Client: My target is a cell wall protein from an unclassified Ophiocordyceps: MKFSAQISLFVLAATGAFANYAPSSNEASKEAPKDSLNDYVNQASPIKPFLHQIKSALKGEVEAYETGKSDLEKIVSATSKAVEEISVAVKGLIGAKGSYDKNEAEIINDFIHHAHQTERRLLKVDKEILRDVAEKKLCKEFAEKMSTNLESATNFIKEILPKLPDQEYKDDLSAEQAKLIKFIQARADLYKGDNCKAGAY

My starting minibinder is: MTLIEKVFEEFKKEYSPGATMLAAVVLAIVQERRKDKPGEITIEELAALIKEVIEENKEELGDNADDLGWYFIYALEDIEEEQ

The predicted pose of the binder on its target:
Amino acid sequence: MKFSAQISLFVLAATGAFANYAPSSNEASKEAPKDSLNDYVNQASPIKPFLHQIKSALKGEVEAYETGKSDLEKIVSATSKAVEEISVAVKGLIGAKGSYDKNEAEIINDFIHHAHQTERRLLKVDKEILRDVAEKKLCKEFAEKMSTNLESATNFIKEILPKLPDQEYKDDLSAEQAKLIKFIQARADLYKGDNCKAGAY
Amino acid sequence: MTLIEKVFEEFKKEYSPGATMLAAVVLAIVQERRKDKPGEITIEELAALIKEVIEENKEELGDNADDLGWYFIYALEDIEEEQ
């Protein structure tokens, strides 16, 4: 059975563990659940390529961190590449549209949640490599990369908030952004000052 | 509450309706594949089955396949930390 056919069957037969999720079970919903889900998966938007670029950059950074913990050169290269790609893609995203519809706001919300969870995961690995970074005298470089990402994330949120379709989406995005910023800031702080010094370990 | 139900609740809590609906479809397929097996699903088995379902539907999911995979990883990690 094709995935889209299973979506239709699941929504129409909504019973058991998932019965209460049927998003059109109230009179406020004007669309069939199948049509909403299909829009989430398939609707074209000029923001999607830029979000894809950012997610690909984050995935590359995660892979380098998790598979190459003993190879700081690969991690530095992947981090530097990710920072540059994210900066470029954020600018493209900001410029792509003047306002977002409901589906685009949902996609952005899920992206920000993904990004904050990715940064949380990266922070765990940062703690594992911190000694090696300090011994190689790379503390300042890592701190500067995280500060650049912090600027990109802050600018992204600032520029997209006014474009969201209503206050509920703005509030949700602000909450997710606060979590994202907290983790990026924690990563930057980890590599600063007494936390990361040559010979401190 | 079953592990599958816990994952679904995590999606409802943290993700948009669209992402939550995608997760629900994947979880329903997993549940169907396990309907005749005794015992509770483990985190390891659930993660493996989710990965299989996503890979099998990669063409229809498109770019969402990788995203959904990571969303499930993070949801399972959060549930594991609560236990």

Consultant: The structures and the effect of each change are inferred from computed predictions, not measured.

Client: Would ordering E5I with P17R give me a better predicted binder than I have now? The binder's E5 rests against the target's A17, and its P17 against the target's E106.

Consultant: No, an equivalent one is predicted, so the starting design remains the incumbent. I5 meets the target's Y21, while R17 only grazes its P33 and E106. The variant seems to trade contacts without adding much.

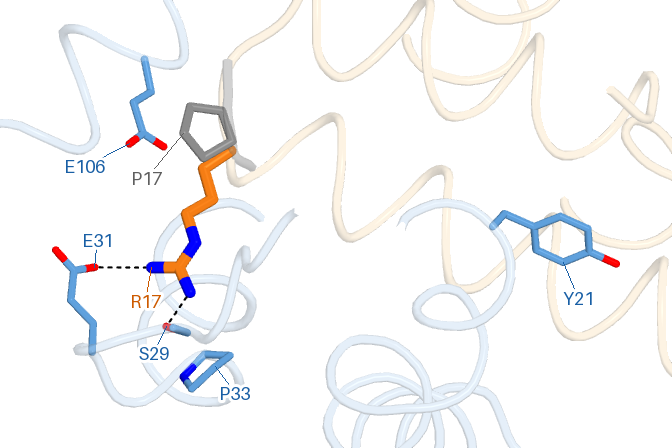
P17R near target Y21, P33 and E106, with the old side chain gray, the new one orange and target residues blue. Here and below, any dashes link polar atoms that lie close in one sampled model; the discussion ignores those that don't recur across predictions.

Client: I'd welcome your opinion on whether A19K with L27Y pushes predicted affinity up or down. In binder helix 2, A19 touches the target's Y40, and L27 its F18.

Consultant: Down, in the predictions, so the incumbent stays. K19 hardly reaches the target's Y40 and D110, and Y27 has no lasting contact. Either larger side chain may fit poorly.

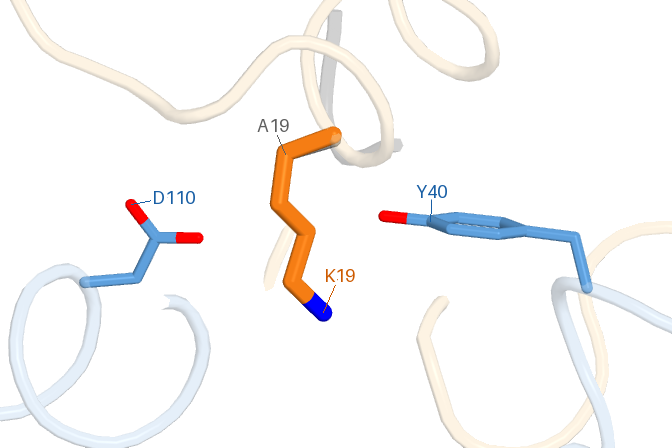
A19K beside target Y40 and D110.

Client: I'm tempted to drop F8D with Y74Q from the panel. Would I miss a predicted improvement? F8, in binder helix 1, lies against target F18 and Y21; Y74, in helix 4, touches target Q117 and hydrogen-bonds to T118.

Consultant: No, drop it; predicted binding declines. D8 leaves both target rings, and Q74 keeps Q117 but loses the bond to T118. Removing aromatic packing is a likely cost, though the changes cannot be separated.

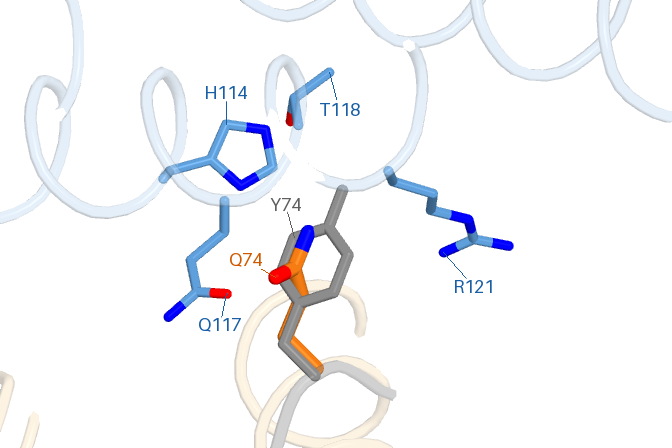
Y74Q with target H114, Q117, T118 and R121.

Client: Say what E60L with Y71L does to the interaction. E60, in binder helix 3, hydrogen-bonds to target F3 and S4, while Y71 lies against target D110 and H114.

Consultant: It loosens the modelled interaction, so neither change is kept. L60 touches target F3 and I7 but cannot make those bonds, and L71 retains only H114. Both losses could matter.

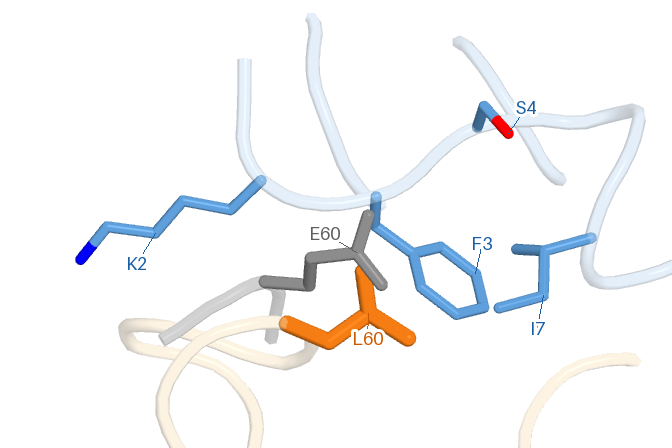
E60L near target K2, F3, S4 and I7.

Client: How would you describe the impact of E14Q with A19S on binding? The binder's E14 touches target H113, near the like-charged E176, and A19 touches target Y40.

Consultant: Negligible, the predictions suggest, and the incumbent stands. Q14 hydrogen-bonds to target H113 and S19 to target D110, but the binder's Y15 loses its own bond to H113. Gains and losses may cancel.

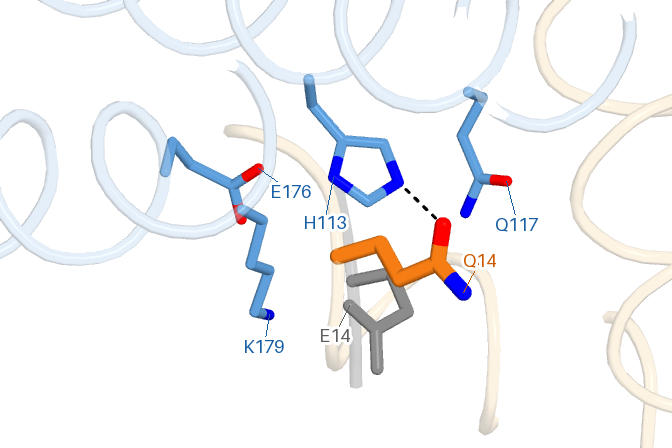
E14Q with target H113, Q117, E176 and K179.

Client: Would ordering L22Q with Y74L improve predicted binding? L22, in binder helix 2, sits among target F3, L37, Y40 and V41; Y74 contacts target Q117 and T118.

Consultant: No, expect a far worse binder. The variant cannot be placed reliably on the target, so there are no new contacts to interpret. A polar amide in that hydrophobic cluster is a plausible cause, but losing the tyrosine may contribute.

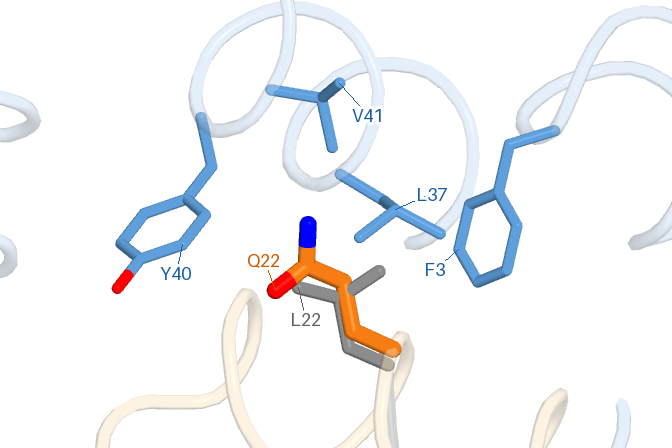
L22Q with target F3, L37, Y40 and V41.

Client: Does M21E with L61W push predicted affinity up or down? The binder's M21 touches target Y21, P23 and L37, and L61 touches target F3.

Consultant: Neither direction, it seems, so we keep the incumbent. The binder shifts, with E21 retaining target L37 and W61 reaching target F18, while the binder's F8 loses its aromatic partners. The tryptophan may compensate for the lost packing.

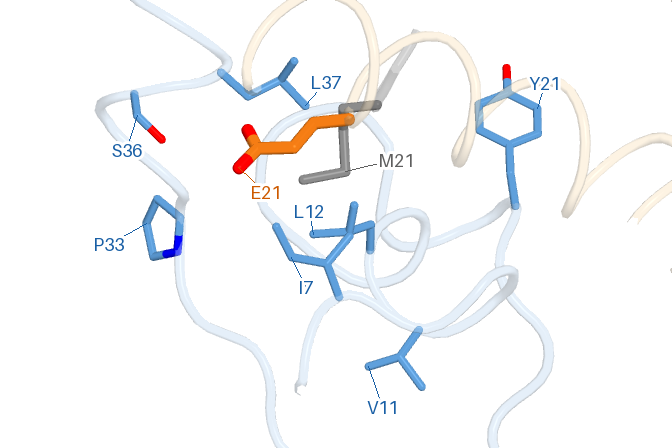
M21E amid target residues including Y21, P33, S36 and L37.

Client: If I drop G18R with A28D, would I miss a better predicted binder? In binder helix 2, the backbone of G18 hydrogen-bonds to target E106, and A28 touches target F10 and F18.

Consultant: Yes, keep it; it is predicted to bind better and becomes the incumbent. R18 lies along target Y40, E106 and I107, bonding to N103 and the Y40 backbone, despite the target's positive K48 nearby. D28 hydrogen-bonds to the backbone of target A17, F18 and A19. Arginine's reach and a carboxylate's fit to loop amides could both help; neither is isolated.

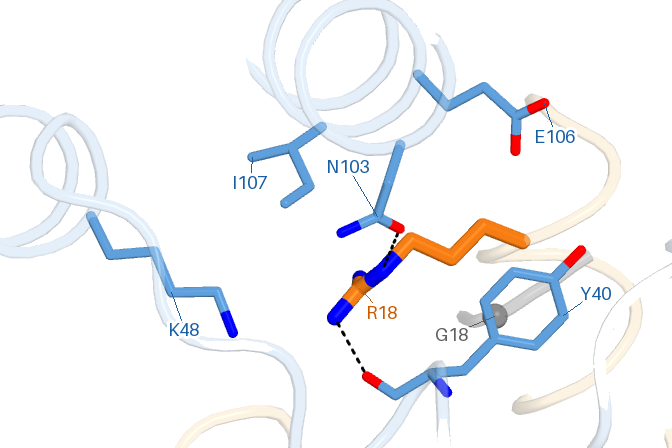
G18R with target Y40, K48, N103, E106 and I107.

Client: Say what L27K with D63N does to the interaction. The binder's L27 rests on target F18, and its loop residue D63 forms a salt bridge with target K48.

Consultant: It loosens the predicted interaction, and the incumbent stays. Neither new residue holds a contact, and the binder shifts, pulling its I4 and F8 off target F18. Losing hydrophobic cover and a charge pair together probably unsettles it.

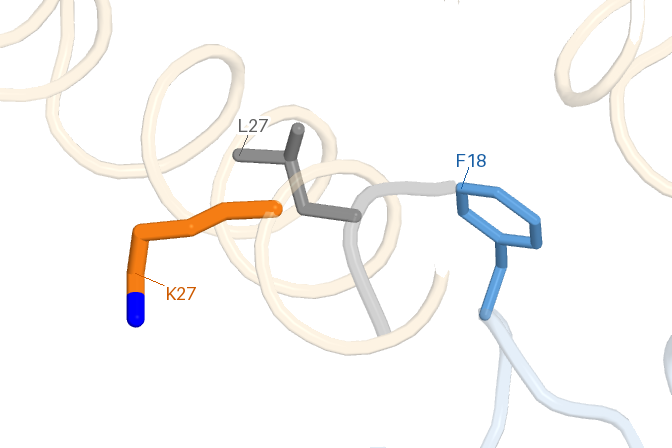
L27K beside target F18.

Client: How would you describe the impact of M21R with W70G? The binder's M21 now touches target A19 and Y40, and W70, in helix 4, touches target V62 and H114.

Consultant: Positive for predicted binding, most likely, so both join the incumbent. R21 only brushes target Y21 and L37, and G70 scarcely meets H114. Elsewhere, the binder's Y15 gains a hydrogen bond to target Q117, and its N64 one to the target's V41 backbone. The changed residues' own contacts don't explain the gain.

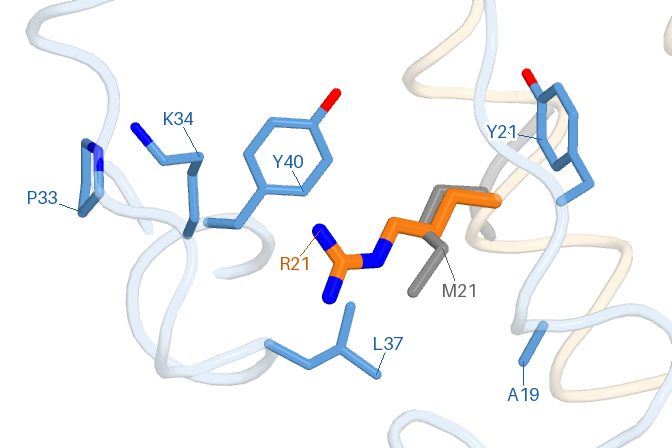
M21R near target A19, Y21, L37 and Y40.

Client: Would ordering Y15L with E55Y give me a better predicted binder? Y15, in a binder loop, touches target D110 and H113 and bonds to Q117; E55, in helix 3, has no stable target contact.

Consultant: No, a far worse one is predicted. L15 keeps target D110 and H113 but loses the Q117 bond, and Y55 finds no partner. Those contacts alone don't account for so large a drop.

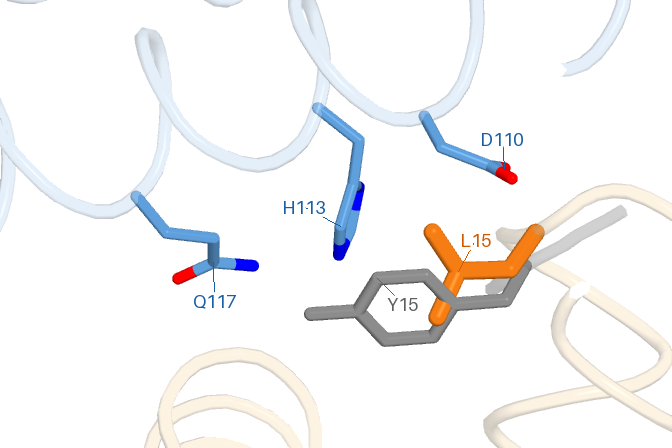
Y15L with target D110, H113 and Q117.

Client: I'd welcome your opinion on whether E14S with A19S moves predicted affinity up or down. The binder's E14 touches target H113 and pairs with K179, close to E176; A19 just grazes target D110.

Consultant: Up, by prediction, making this the incumbent. S14 keeps target H113, and S19 hydrogen-bonds to D110. That bond and relief of repulsion from E176 may help. However, A19S brings no gain alongside E14Q in the starting design, so the residue at 14 or the intervening changes probably matter.

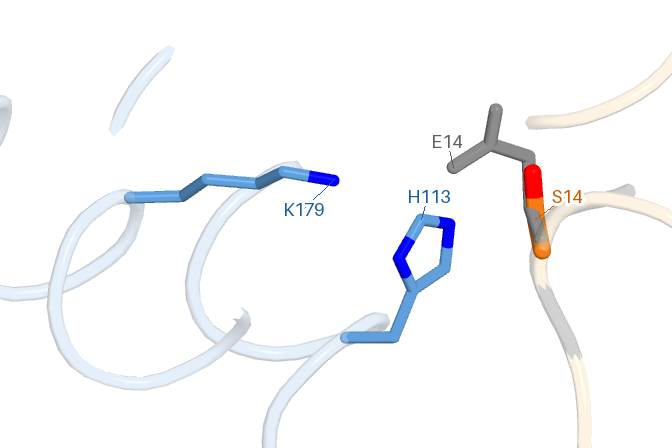
E14S beside target H113 and K179.

Client: I'm tempted to drop R18K with N64S. Would I miss a predicted gain? The binder's R18 touches target Y40, V41, E106 and I107, bonding to N103 and the V41 backbone. N64, in helix 4, bonds to that backbone and to target N42.

Consultant: No, drop it; modelled binding declines. K18 still bonds to target N103 but loses V41 and I107, and S64 only skims Y40 and V41. The shorter side chains seem unable to sustain the hydrogen bonds around V41.

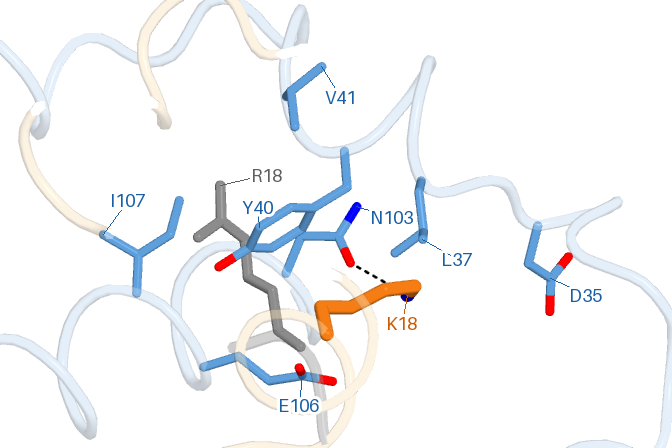
R18K near target L37, Y40, V41, N103 and E106.

Client: Say what E5M with N64L does to the interaction. The binder's E5 now touches target F18, and N64 has those bonds to target V41 and N42.

Consultant: It greatly loosens the predicted interaction, so the incumbent stays. M5 makes no lasting contact. L64 rests on target Y40 and V41 without hydrogen bonds, and the binder's R18 loses V41 too. Hydrophobic contact appears a poor substitute here, though E5M may share the blame.

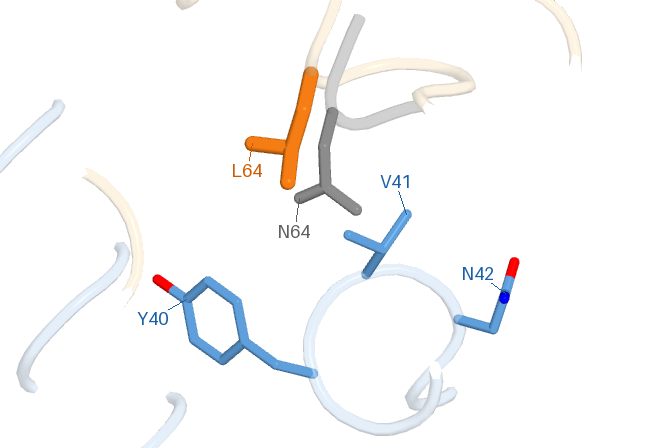
N64L with target Y40, V41 and N42.

Client: How would you describe the impact of S14D with P17L? The binder's S14 touches target H113, and P17, at the start of helix 2, touches target E27.

Consultant: Negative, going by the predictions, so neither is kept. D14 still meets target H113, L17 moves to target P23, and the binder's R18 loses target V41. Restoring an acid at 14 may be unfavorable, or proline may help position the helix.

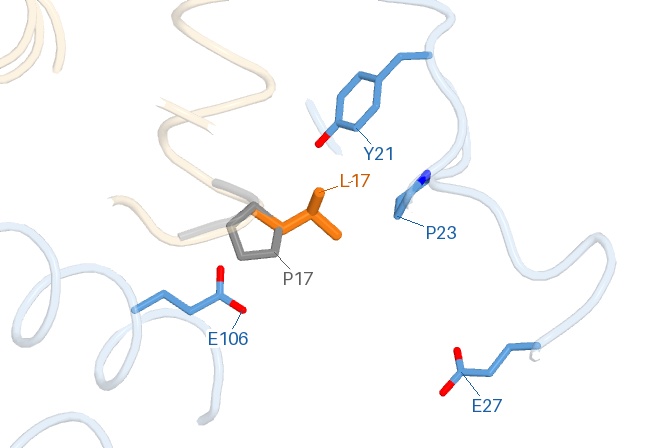
P17L near target Y21, P23, E27 and E106.

Client: Would ordering R18S with I29K improve predicted binding? The binder's R18 spans target Y40, V41, N103, E106 and I107, while I29, in helix 2, hardly reaches target L9.

Consultant: No, expect much weaker binding. S18 touches target Y40 and bonds to E106 but loses V41, N103 and I107; K29 meets target L12. Serine is probably too short to bridge those target helices, although the lysine may also hurt.

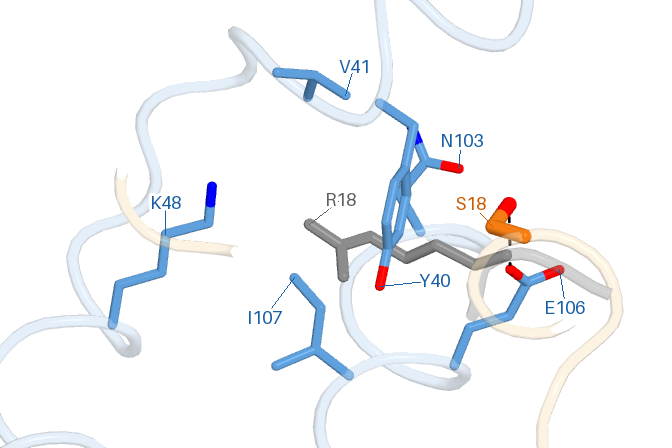
R18S with target Y40, V41, N103, E106 and I107.

Client: Does Y15L with D67A push predicted affinity up or down? The binder's Y15 contacts target D110, H113 and Q117, and D67, in helix 4, forms a salt bridge with target K55.

Consultant: Neither direction, the predictions suggest, and the incumbent stands. L15 again keeps target D110 and H113, while A67 scarcely reaches K55. The Q117 bond and the salt bridge seem dispensable here. The earlier drop with Y15L may therefore reflect E55Y or the different surrounding sequence.

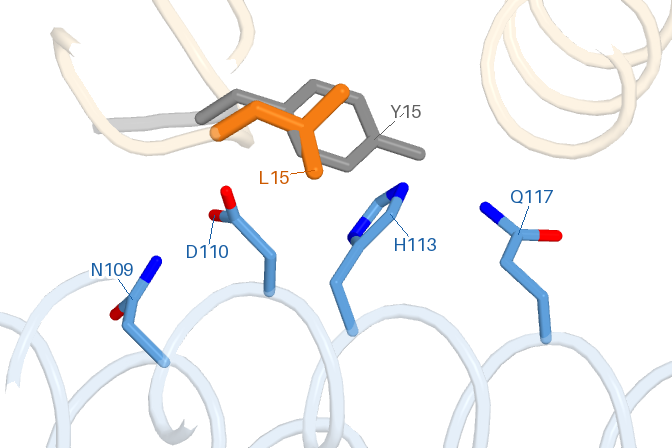
Y15L beside target N109, D110, H113 and Q117.

Client: Would dropping R18K with L61F mean missing a better predicted binder? The binder's R18 links target Y40 and V41 to N103, E106 and I107, and L61, in helix 3, rests on target L9.

Consultant: No, drop it; predicted binding declines sharply. K18 stays with target Y40 and V41, near the positive K48, but loses N103, E106 and I107. F61 leaves target L9 and merely brushes V41 and N42. Both lysine variants fare worse, which suggests arginine suits this site, though each carries a second change.

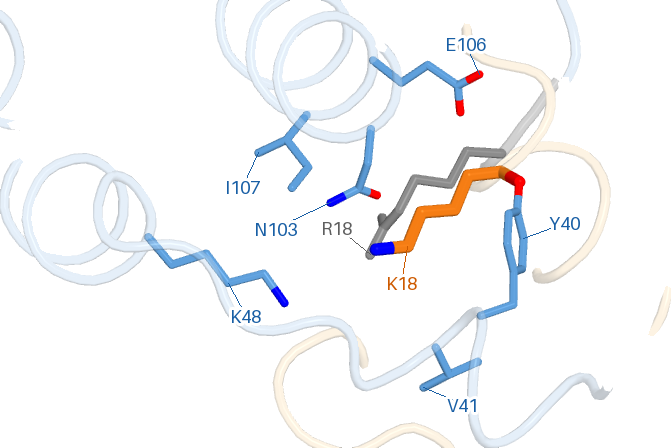
R18K with target Y40, V41, K48, N103, E106 and I107.

Client: Which design comes out best overall?

Consultant: The incumbent, carrying E14S, G18R, A19S, M21R, A28D and W70G. It is predicted to bind far better than the start, with a confidently modelled interface: MTLIEKVFEEFKKSYSPRSTRLAAVVLDIVQERRKDKPGEITIEELAALIKEVIEENKEELGDNADDLGGYFIYALEDIEEEQ

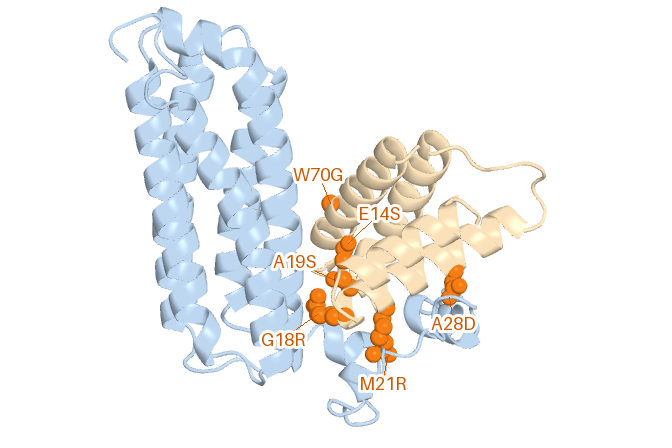
The final complex, with the target pale blue, the binder pale orange and side chains that differ from the start as orange spheres.

Client: What does this target want from a binder?

Consultant: The predictions favor a polar core: arginine at binder position 18, reaching from target Y40 and V41 to N103 and I107, and asparagine at 64, bonding to target V41 and N42. They also favor aspartate at 28 against the backbone of target A17 to A19, serine at 19 bonding to target D110, and a small neutral residue at 14.

Around these, the favored design keeps hydrophobic side chains: F8 and L27 on target F18, L22 on target F10 and V41, and L61 on target L9. Its E60 bonds to target S8, its Y71 and Y74 lie along the target helix bearing H114, and its E77, D78 and E81 pair with target R121, R120 and K124, though those three acids go untested. Tryptophan at 70 appears unnecessary.

The predictions argue against charged or polar replacements at binder positions 8, 22 and 27, shorter side chains at 18, and leucine in place of the hydrogen-bonding residues at 60 and 64. Because every variant pairs two changes, each of these preferences remains an inference.